The target is a cupin from the Patescibacteria group, possibly one domain of a larger protein. Its binding site spans strands and neighboring loops, mixing hydrophobic, polar and charged side chains.

Target sequence: MVVMPNTIIKPWGFEIKLTDDSLPYSGKIAFTKAGHRWSLQSHDQKTETITLLSGQAKFTLGQDTNEMKPNIGYTVLPNTIHRFEAISDCVTVEIATPEIGTTTRLQDDFNRPSETETIRNSPNRGWNNLNE

The binder is an antibody Fv, starting from: VH: DVQLQESGPSLVKPSQTLSLTCSVTGDSIKLRFGSWIRKFPGNRLEYMGFVSHSGETYYNPSLKSRISITRDTSKNQYYLDLNSVTTEDTATYYCANKGMLYWGQGTLVTVSA VL: DIVLTQSPATLSVTPGNSVSLSCRASQSITYALHWYQQKSHESPRLLIKYASKLESGIPSRFSGSGSGTDFTLSINSVETEDFGMYFCQQSKGFQTTFGGGTKLEIK

The predicted pose of the binder on its target:
């Protein structure tokens, strides 16, 4: 077992990466601060399933938004618009195919760029001045 | 029972602004995206854009400088404004929500001098 | 823009026979393709999402298949209520386009 720093800081909170990039699947735990939300976004190749473990949240899937039910799998197929929005402090689990392809952001509260392979592998993932 | 109903003028002169309202009954639009779609003579459909549940918009690039899609959750309505219309904007206009699962009946708008 | 080409433009069929309608995308859209039916003087009706997922309340004689660029809507044992226009629609990212449609008519 390799023990490595697997926490990824996000402007809305942080993620704990559960899986090594060499595996044919990906797993993460995300901690999202109350009142914060992820980008309104779409992945061109990634399939992911997200479940709410604790807190209150809204989830946009396709062109519809609902209060997220805990312990229910919300599967995002490629090219599906989605957004997670924390009402209270939230913990989520994500299970996905490998991190490949492009994430296109229609809107992001933190002004982050769309995420390409190059940006994903760059320092700070292209998020300049996140700490400001 | 969810119903969407378009309303507005059926005749608009060139260079004017086309303004349509979509009234929704049987469900709240608070958590829904609202979309506008038009069907030209000859049965060609064009997606015009959406407004999200929190006000973010996407517009078809072919319309980007002329279109505005808005909503009013207190009235449970979506709105379409299309500026500087020409005869090529003659179409049946539909509103839709919930991922284009629910559609209005459509309203024919003719642009003619 | 992603162009969707539907074929044939018109398809004549005797009720009780089965048909297949084609939609081809100008670039891969994975499975972000959806099918609608529109009868005369009605609004479009969603039949199938994501290439093959049948929408609730749609008869099981409708089915969809395909991925990437080539997609098919199949109607097993066409009924008289099935005649009308059929459109495919893609939703890759935020951009959405429709195909030109296939008219299904009685032979």
């Amino acid at each position: 077992m390799v023990v490595m720093p697997n926490t990824i800081i996000k402007p809305w909170g942080f993620e704990i990466k559960l899986t090594d990039d060499s595996l044919p699947y990906s797993g993460k735990i995300a901690f999202t601060k109350a009142g914060h939300r992820w980008s309104l976004q779409s992945h061109d190749q990634k399939t992911e399933t997200i479940t709410l473990l604790s807190g209150q949240a809204k989830f946009t899937l396709g062109q519809d938004t609902n209060e997220m039910k805990p312990n229910i799998g919300y599967t995002v197929l490629p090219n599906t618009i989605h957004r997670f929005e924390a009402i209270s402090d939230c913990v989520t689990v994500e299970i996905a195919t490998p991190e490949i392809g492009t994430t296109t952001r229609l809107q992001d509260d933190f002004n982050r760029p769309s995420e390409t392979e190059t940006i994903r592998n760059s320092p700070n993932r292209g998020w300049n001045n996140l700490n400001e | 029972d969810v119903q969407l109903q378009e309303s507005g003028p059926s005749l608009v002169k060139p260079s004017q602004t086309l303004s349509l309202t979509c009234s929704v009954t049987g469900d709240s639009i608070k958590l829904r995206f609202g979309s506008w779609i038009r069907k030209f003579p000859g049965n060609r459909l064009e997606y015009m854009g959406f407004v999200s549940h929190s006000g973010e918009t996407y517009y078809n690039p072919s319309l980007k400088s002329r279109i505005s899609i808005t909503r009013d959750t207190s009235k449970n309505q979506y709105y379409l404004d299309l500026n500087s219309v020409t005869t090529e904007d003659t179409a049946t206009y539909y509103c839709a929500n919930k991922g284009m699962l629910y559609w209005g009946q459509g309203t024919l708008v003719t642009v003619s001098a | 823009d992603i162009v969707l080409t539907q074929s044939p433009a018109t398809l004549s069929v005797t009720p009780g026979n089965s048909v297949s309608l084609s939609c081809r995308a100008s670039q891969s859209i994975t499975y972000a393709l959806h099918w609608y039916q529109q009868k005369s003087h009605e609004s479009p009706r969603l039949l199938i999402k994501y290439a093959s997922k049948l929408e609730s309340g749609i008869p099981s004689r409708f089915s969809g298949s395909g991925s990437g660029t080539d997609f098919t809507l199949s109607i097993n044992s066409v009924e008289t209520e099935d005649f009308g226009m059929y459109f495919c629609q893609q939703s890759k990212g935020f951009q959405t386009t429709f195909g030109g449609g296939t008219k299904l008519e009685i032979k």

Binder residues carry HC (heavy chain) or LC (light chain), and all others are the target's. Numbering is sequential along each chain. Every structure and effect on binding here is computed from a prediction of the interface, not measured. Each mutant is built on, and compared with, the best design so far, called the template.

## HC Phe33Ser

The mutant carrying HC Phe33Ser is predicted to bind far worse than the starting template. The CDR-H1 phenylalanine rests against Thr60 and Gln63 and makes a backbone hydrogen bond with Gln63. With serine, no reliable complex emerges, suggesting that a small polar group cannot replace the ring.

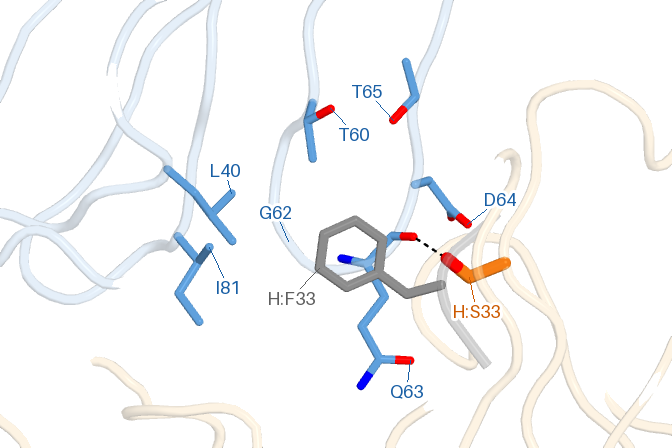
HC Phe33Ser near Thr60 and Gln63, with the old side chain gray, the new one orange and target residues blue. Dashes in these pictures mark polar contacts in a single prediction; the description keeps to bonds found in a majority of the models.

## LC Phe94Glu

With LC Phe94Glu, predicted affinity falls sharply. This CDR-L3 ring lies against Leu40, Gln41, Ile81, Thr104 and Leu106. The mutant has no dependable binding mode, probably because burying a charge on this largely hydrophobic patch is costly.

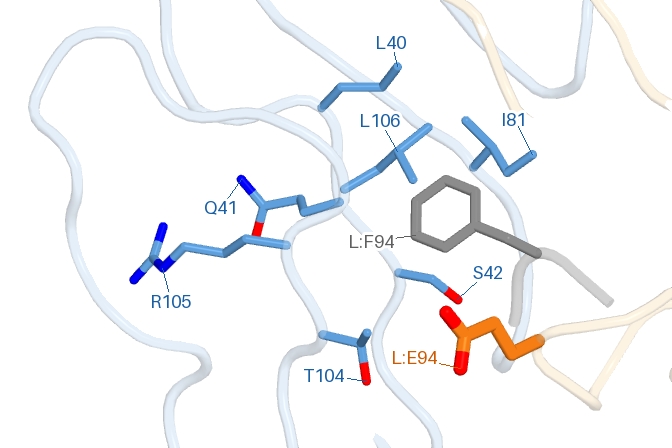
LC Phe94Glu, laid onto the template's pose, near Leu40, Ile81 and Leu106.

## HC Leu31Trp

Computationally, HC Leu31Trp compares favorably with the template. Leucine in this CDR-H1 position touches only Thr65. Tryptophan keeps the backbone hydrogen bond there and spreads across Lys58, Thr65, Asn66 and Glu67, which seems to outweigh a lost contact between LC Tyr50 and Thr80. This mutant becomes the template.

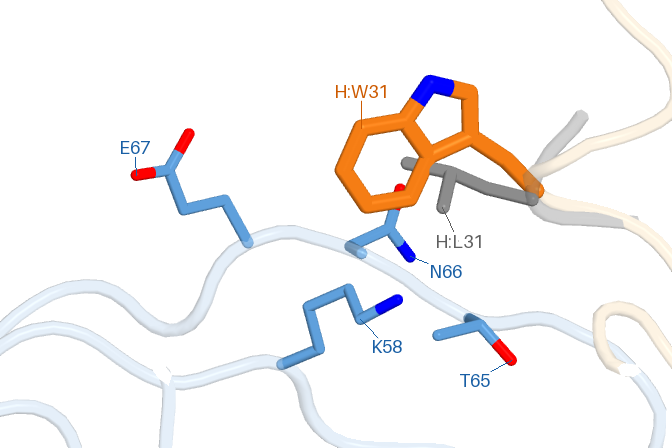
HC Leu31Trp beside Lys58, Thr65, Asn66 and Glu67.

## HC Lys98Arg

The computed effect of HC Lys98Arg is favorable. The CDR-H3 lysine merely lies against Asp64, whereas arginine adds a salt bridge, its guanidinium group being well shaped to meet a carboxylate. Elsewhere, the backbones of HC Gly99 and LC Gly93 gain hydrogen bonds to Gln63 and Asn79, respectively. The substitution is kept.

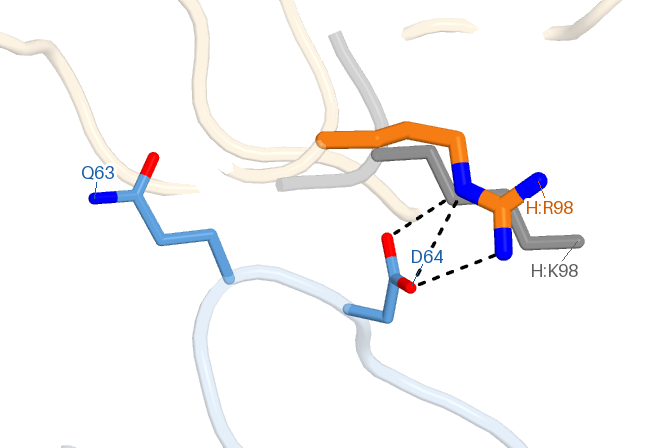
HC Lys98Arg beside Gln63 and Asp64.

## HC Ser52Asn

The HC Ser52Asn mutant underperforms the template in predicted binding. The CDR-H2 serine only grazes Leu40, and asparagine only grazes Gln107. However, HC Phe33 and HC Phe50 both lose contact with Ile81, and HC Glu56 ends up near the like-charged Asp109. The larger residue may displace its neighbors.

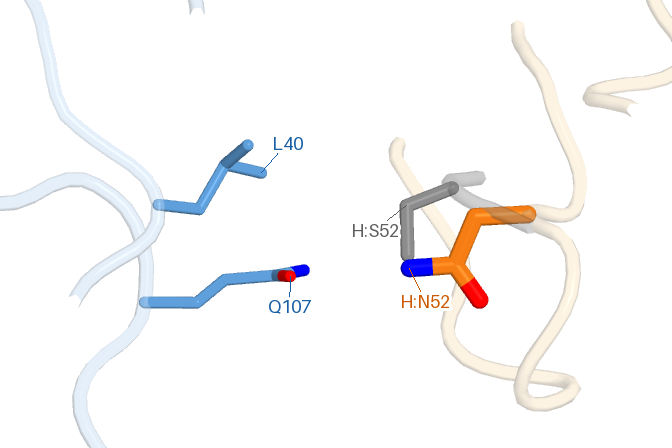
HC Ser52Asn near Leu40 and Gln107.

## HC Arg32Glu

When HC Arg32Glu goes in, modelled affinity drops steeply. The CDR-H1 arginine forms a salt bridge with Asp64, while glutamate hardly reaches Gln63 or Asp64. Reversing the charge likely turns attraction into repulsion.

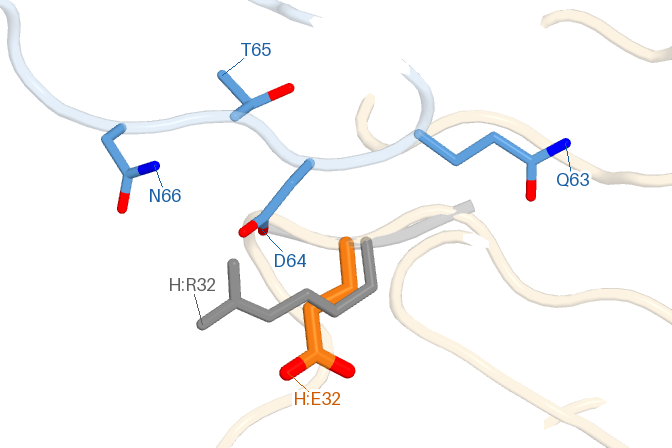
HC Arg32Glu near Gln63, Asp64 and Thr65.

## HC Trp31Phe

In the prediction, HC Trp31Phe binds less well than the template. Phenylalanine keeps the backbone hydrogen bond with Thr65 but gives up the packing against Lys58, Thr65 and Asn66, and HC Ser54 loses its hydrogen bond to Arg37. As with leucine, the side chain seems too small to cover this surface.

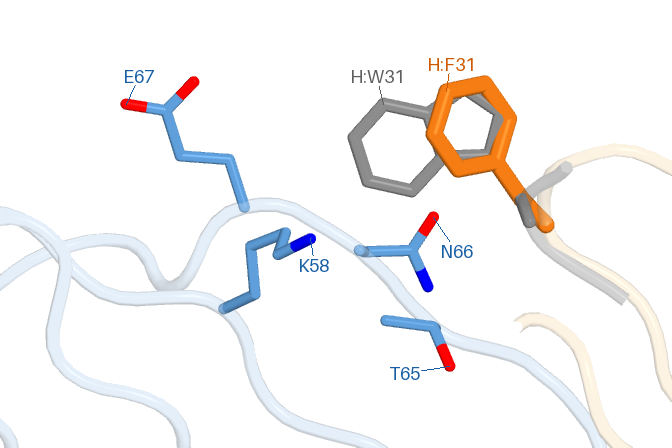
HC Trp31Phe beside Lys58, Thr65 and Asn66.

## HC His53Thr + HC Tyr58Ala

The expected effect of HC His53Thr + HC Tyr58Ala on binding is favorable. In CDR-H2, threonine preserves histidine's packing and hydrogen bond with Thr65 but drops the bond to Glu85. Alanine still touches Leu106, as tyrosine did. These contacts do not explain the gain, and neither substitution can be credited alone. Both enter the template.

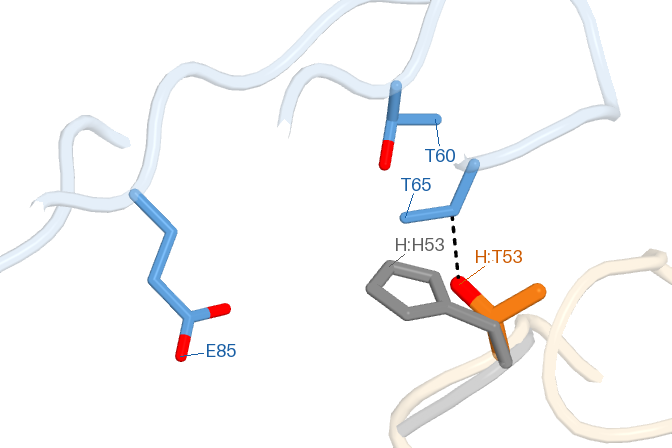
HC His53Thr near Thr60, Thr65 and Glu85.

## LC Thr30Asn

The mutant with LC Thr30Asn roughly matches the template in predicted binding. Asparagine keeps this CDR-L1 position against Pro78 but loses threonine's hydrogen bond to Asn79, which apparently contributes little. Threonine stays.

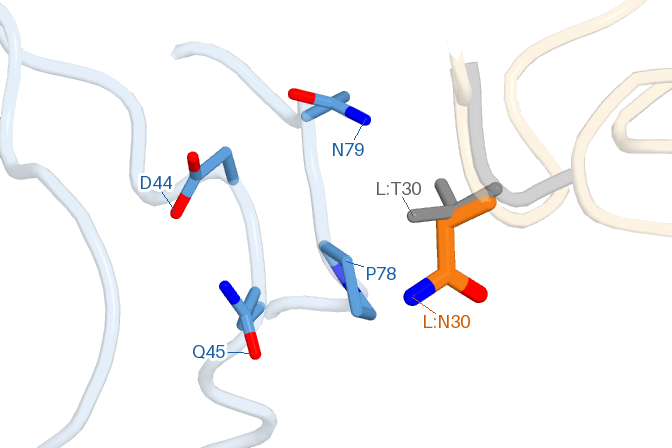
LC Thr30Asn beside Pro78 and Asn79.

## HC Glu56Thr + HC Gly99Tyr

With HC Glu56Thr + HC Gly99Tyr, computed affinity falls. The CDR-H2 glutamate forms salt bridges with Arg37 and Arg83. Threonine loses both, though it touches Leu40, Leu106 and Gln107. In CDR-H3, tyrosine adds packing and a backbone hydrogen bond at Gln63, which glycine only brushed, while LC Phe94 loses contact with Leu40. The missing salt bridges are a plausible cause, but are not tested alone.

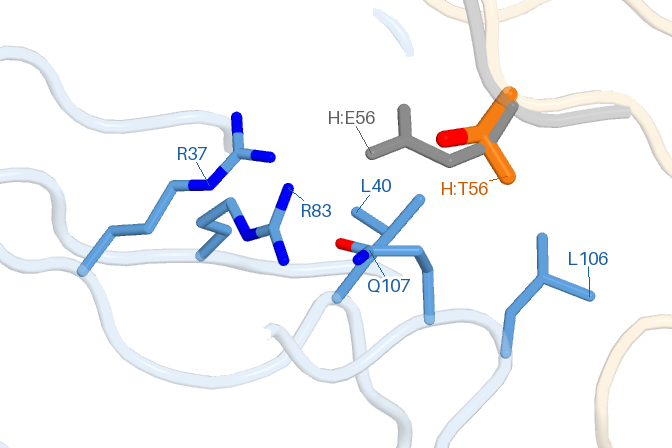
HC Glu56Thr near Arg37, Leu40, Arg83 and Gln107.

## HC Phe33Met + LC Phe94Ala

Computationally, HC Phe33Met + LC Phe94Ala fares far worse than the template. Both original rings touch Leu40 and Ile81, and without them no trustworthy complex is found. Methionine is flexible and alanine tiny, so neither is likely to reproduce a flat aromatic face, though their effects cannot be separated.

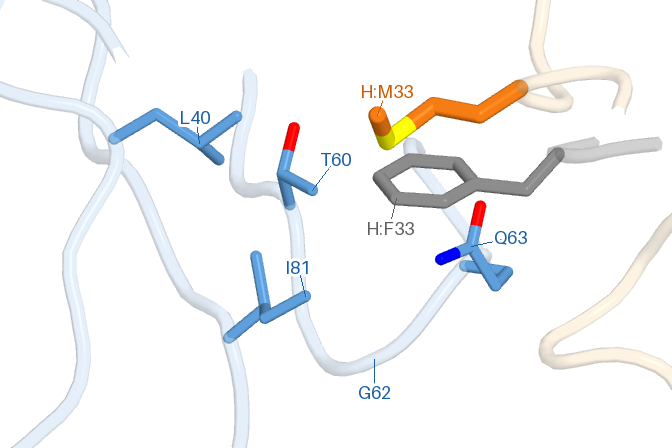
HC Phe33Met near Leu40, Thr60, Gln63 and Ile81.

## HC Ser52Trp

The predicted effect of HC Ser52Trp is strongly unfavorable. Serine makes only glancing contact with Leu40, yet tryptophan leaves the binder without a reliable placement. Together with the asparagine mutant, this suggests there is little room here.

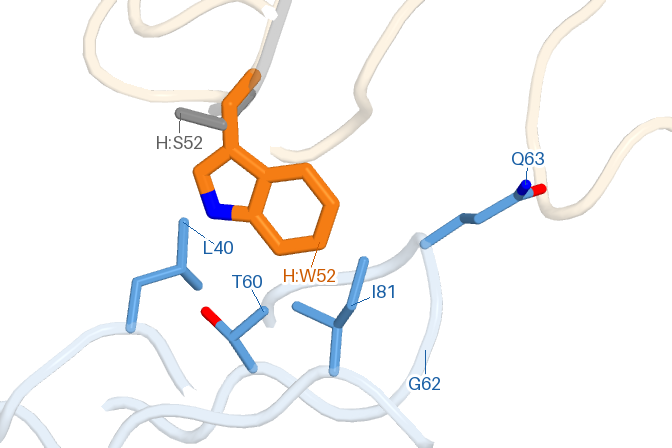
HC Ser52Trp near Leu40, Thr60 and Ile81.

## HC Phe33Val

The HC Phe33Val mutant is expected to bind far more weakly than the template. Phenylalanine spans Leu40, Thr60, Gln63 and Ile81, whereas valine yields no convincing complex. Since serine and valine both fall short, the ring's size and shape probably matter beyond hydrophobicity alone.

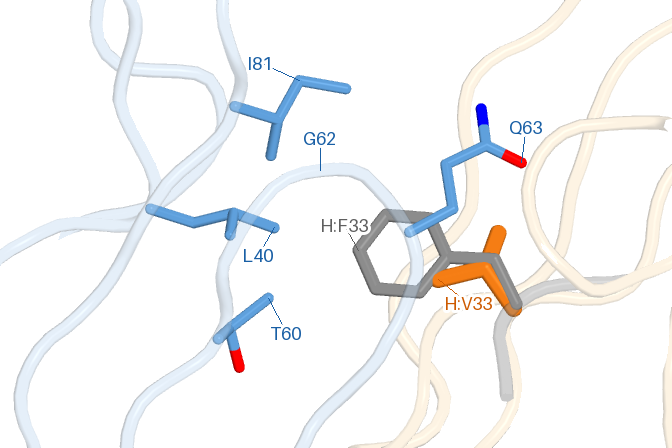
HC Phe33Val, laid onto the template's pose, near Leu40, Thr60, Gln63 and Ile81.

## LC Tyr50Lys

When LC Tyr50Lys goes in, predicted affinity holds about level. This CDR-L2 tyrosine now only skims Thr80, and lysine finds no lasting contact, so little is lost or gained. The template is unchanged.

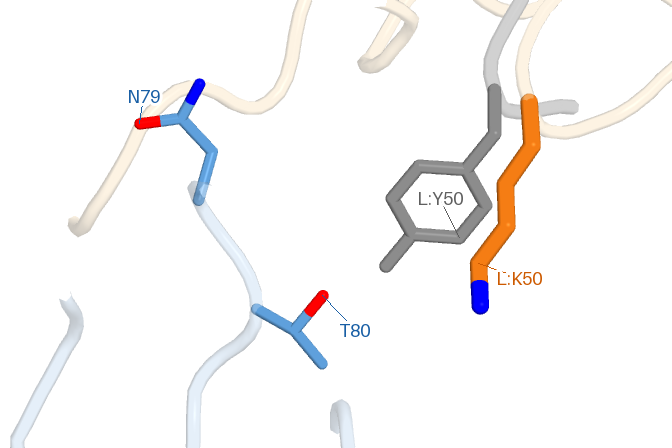
LC Tyr50Lys near Asn79 and Thr80.

## HC Ser35Asn + LC Tyr50Arg

In the model, HC Ser35Asn + LC Tyr50Arg binds better than the template. In CDR-H1, the longer asparagine hydrogen-bonds to Gln63, which serine scarcely reaches in the template. Arginine trades tyrosine's faint contact with Thr80 for packing on Leu77 and a hydrogen bond to the Pro78 backbone. Either may help, although the lysine mutant suggests that positive charge alone at LC position 50 is insufficient. Both are carried forward.

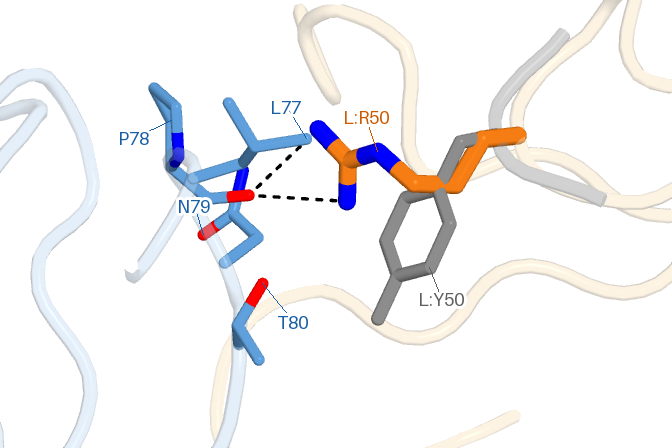
LC Tyr50Arg beside Leu77, Pro78, Asn79 and Thr80.

## HC Glu56Gly + LC Lys92Asn

The computed effect of HC Glu56Gly + LC Lys92Asn is unfavorable. Glycine gives up the salt bridges to Arg37 and Arg83, though HC Ser54 picks up hydrogen bonds to Arg83 and Gln107. The CDR-L3 asparagine keeps lysine's packing on Asn79 and adds a hydrogen bond, but LC Ile29 and LC Thr30 lose theirs to that residue. Removing the glutamate again accompanies a decline, and again its share is uncertain.

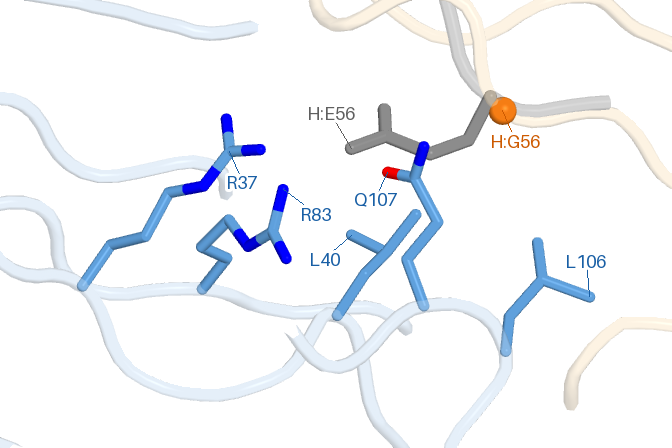
HC Glu56Gly near Arg37, Arg83 and Gln107.

## What this target wants

The best design carries HC Leu31Trp + HC Ser35Asn + HC His53Thr + HC Tyr58Ala + HC Lys98Arg + LC Tyr50Arg. It is predicted to bind far better than the start, with a confidently modelled interface.

Final sequence: VH: DVQLQESGPSLVKPSQTLSLTCSVTGDSIKWRFGNWIRKFPGNRLEYMGFVSTSGETAYNPSLKSRISITRDTSKNQYYLDLNSVTTEDTATYYCANRGMLYWGQGTLVTVSA VL: DIVLTQSPATLSVTPGNSVSLSCRASQSITYALHWYQQKSHESPRLLIKRASKLESGIPSRFSGSGSGTDFTLSINSVETEDFGMYFCQQSKGFQTTFGGGTKLEIK

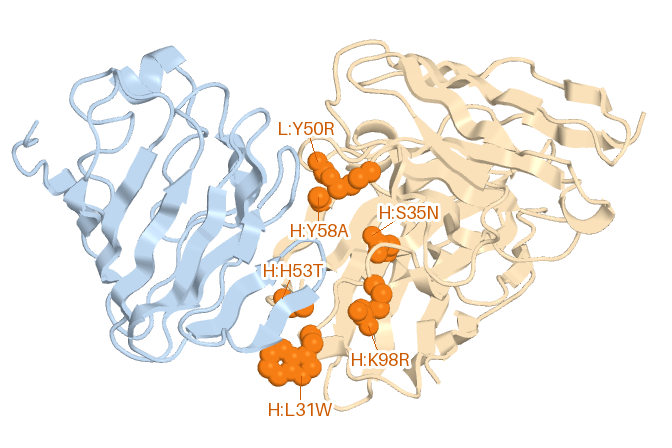
The final complex, with the target pale blue, the binder pale orange and side chains that differ from the start as orange spheres.

The predictions favor an aromatic core: HC Phe33 against Thr60, Gln63 and Ile81, and LC Phe94 on the patch around Leu40, Ile81 and Leu106. Beside it, they favor the broad ring of HC Trp31 over Thr65 and Asn66, and complementary charges, with HC Arg32 and HC Arg98 at Asp64 and probably HC Glu56 at Arg37 and Arg83.

With less certainty, because they arrived in pairs, they support hydrogen bonding from HC Asn35 to Gln63 and from LC Arg50 to the Pro78 backbone, and compact residues at HC positions 53 and 58. They argue against shrinking the key rings, placing an acid on the hydrophobic patch or opposite Asp64, and enlarging HC Ser52.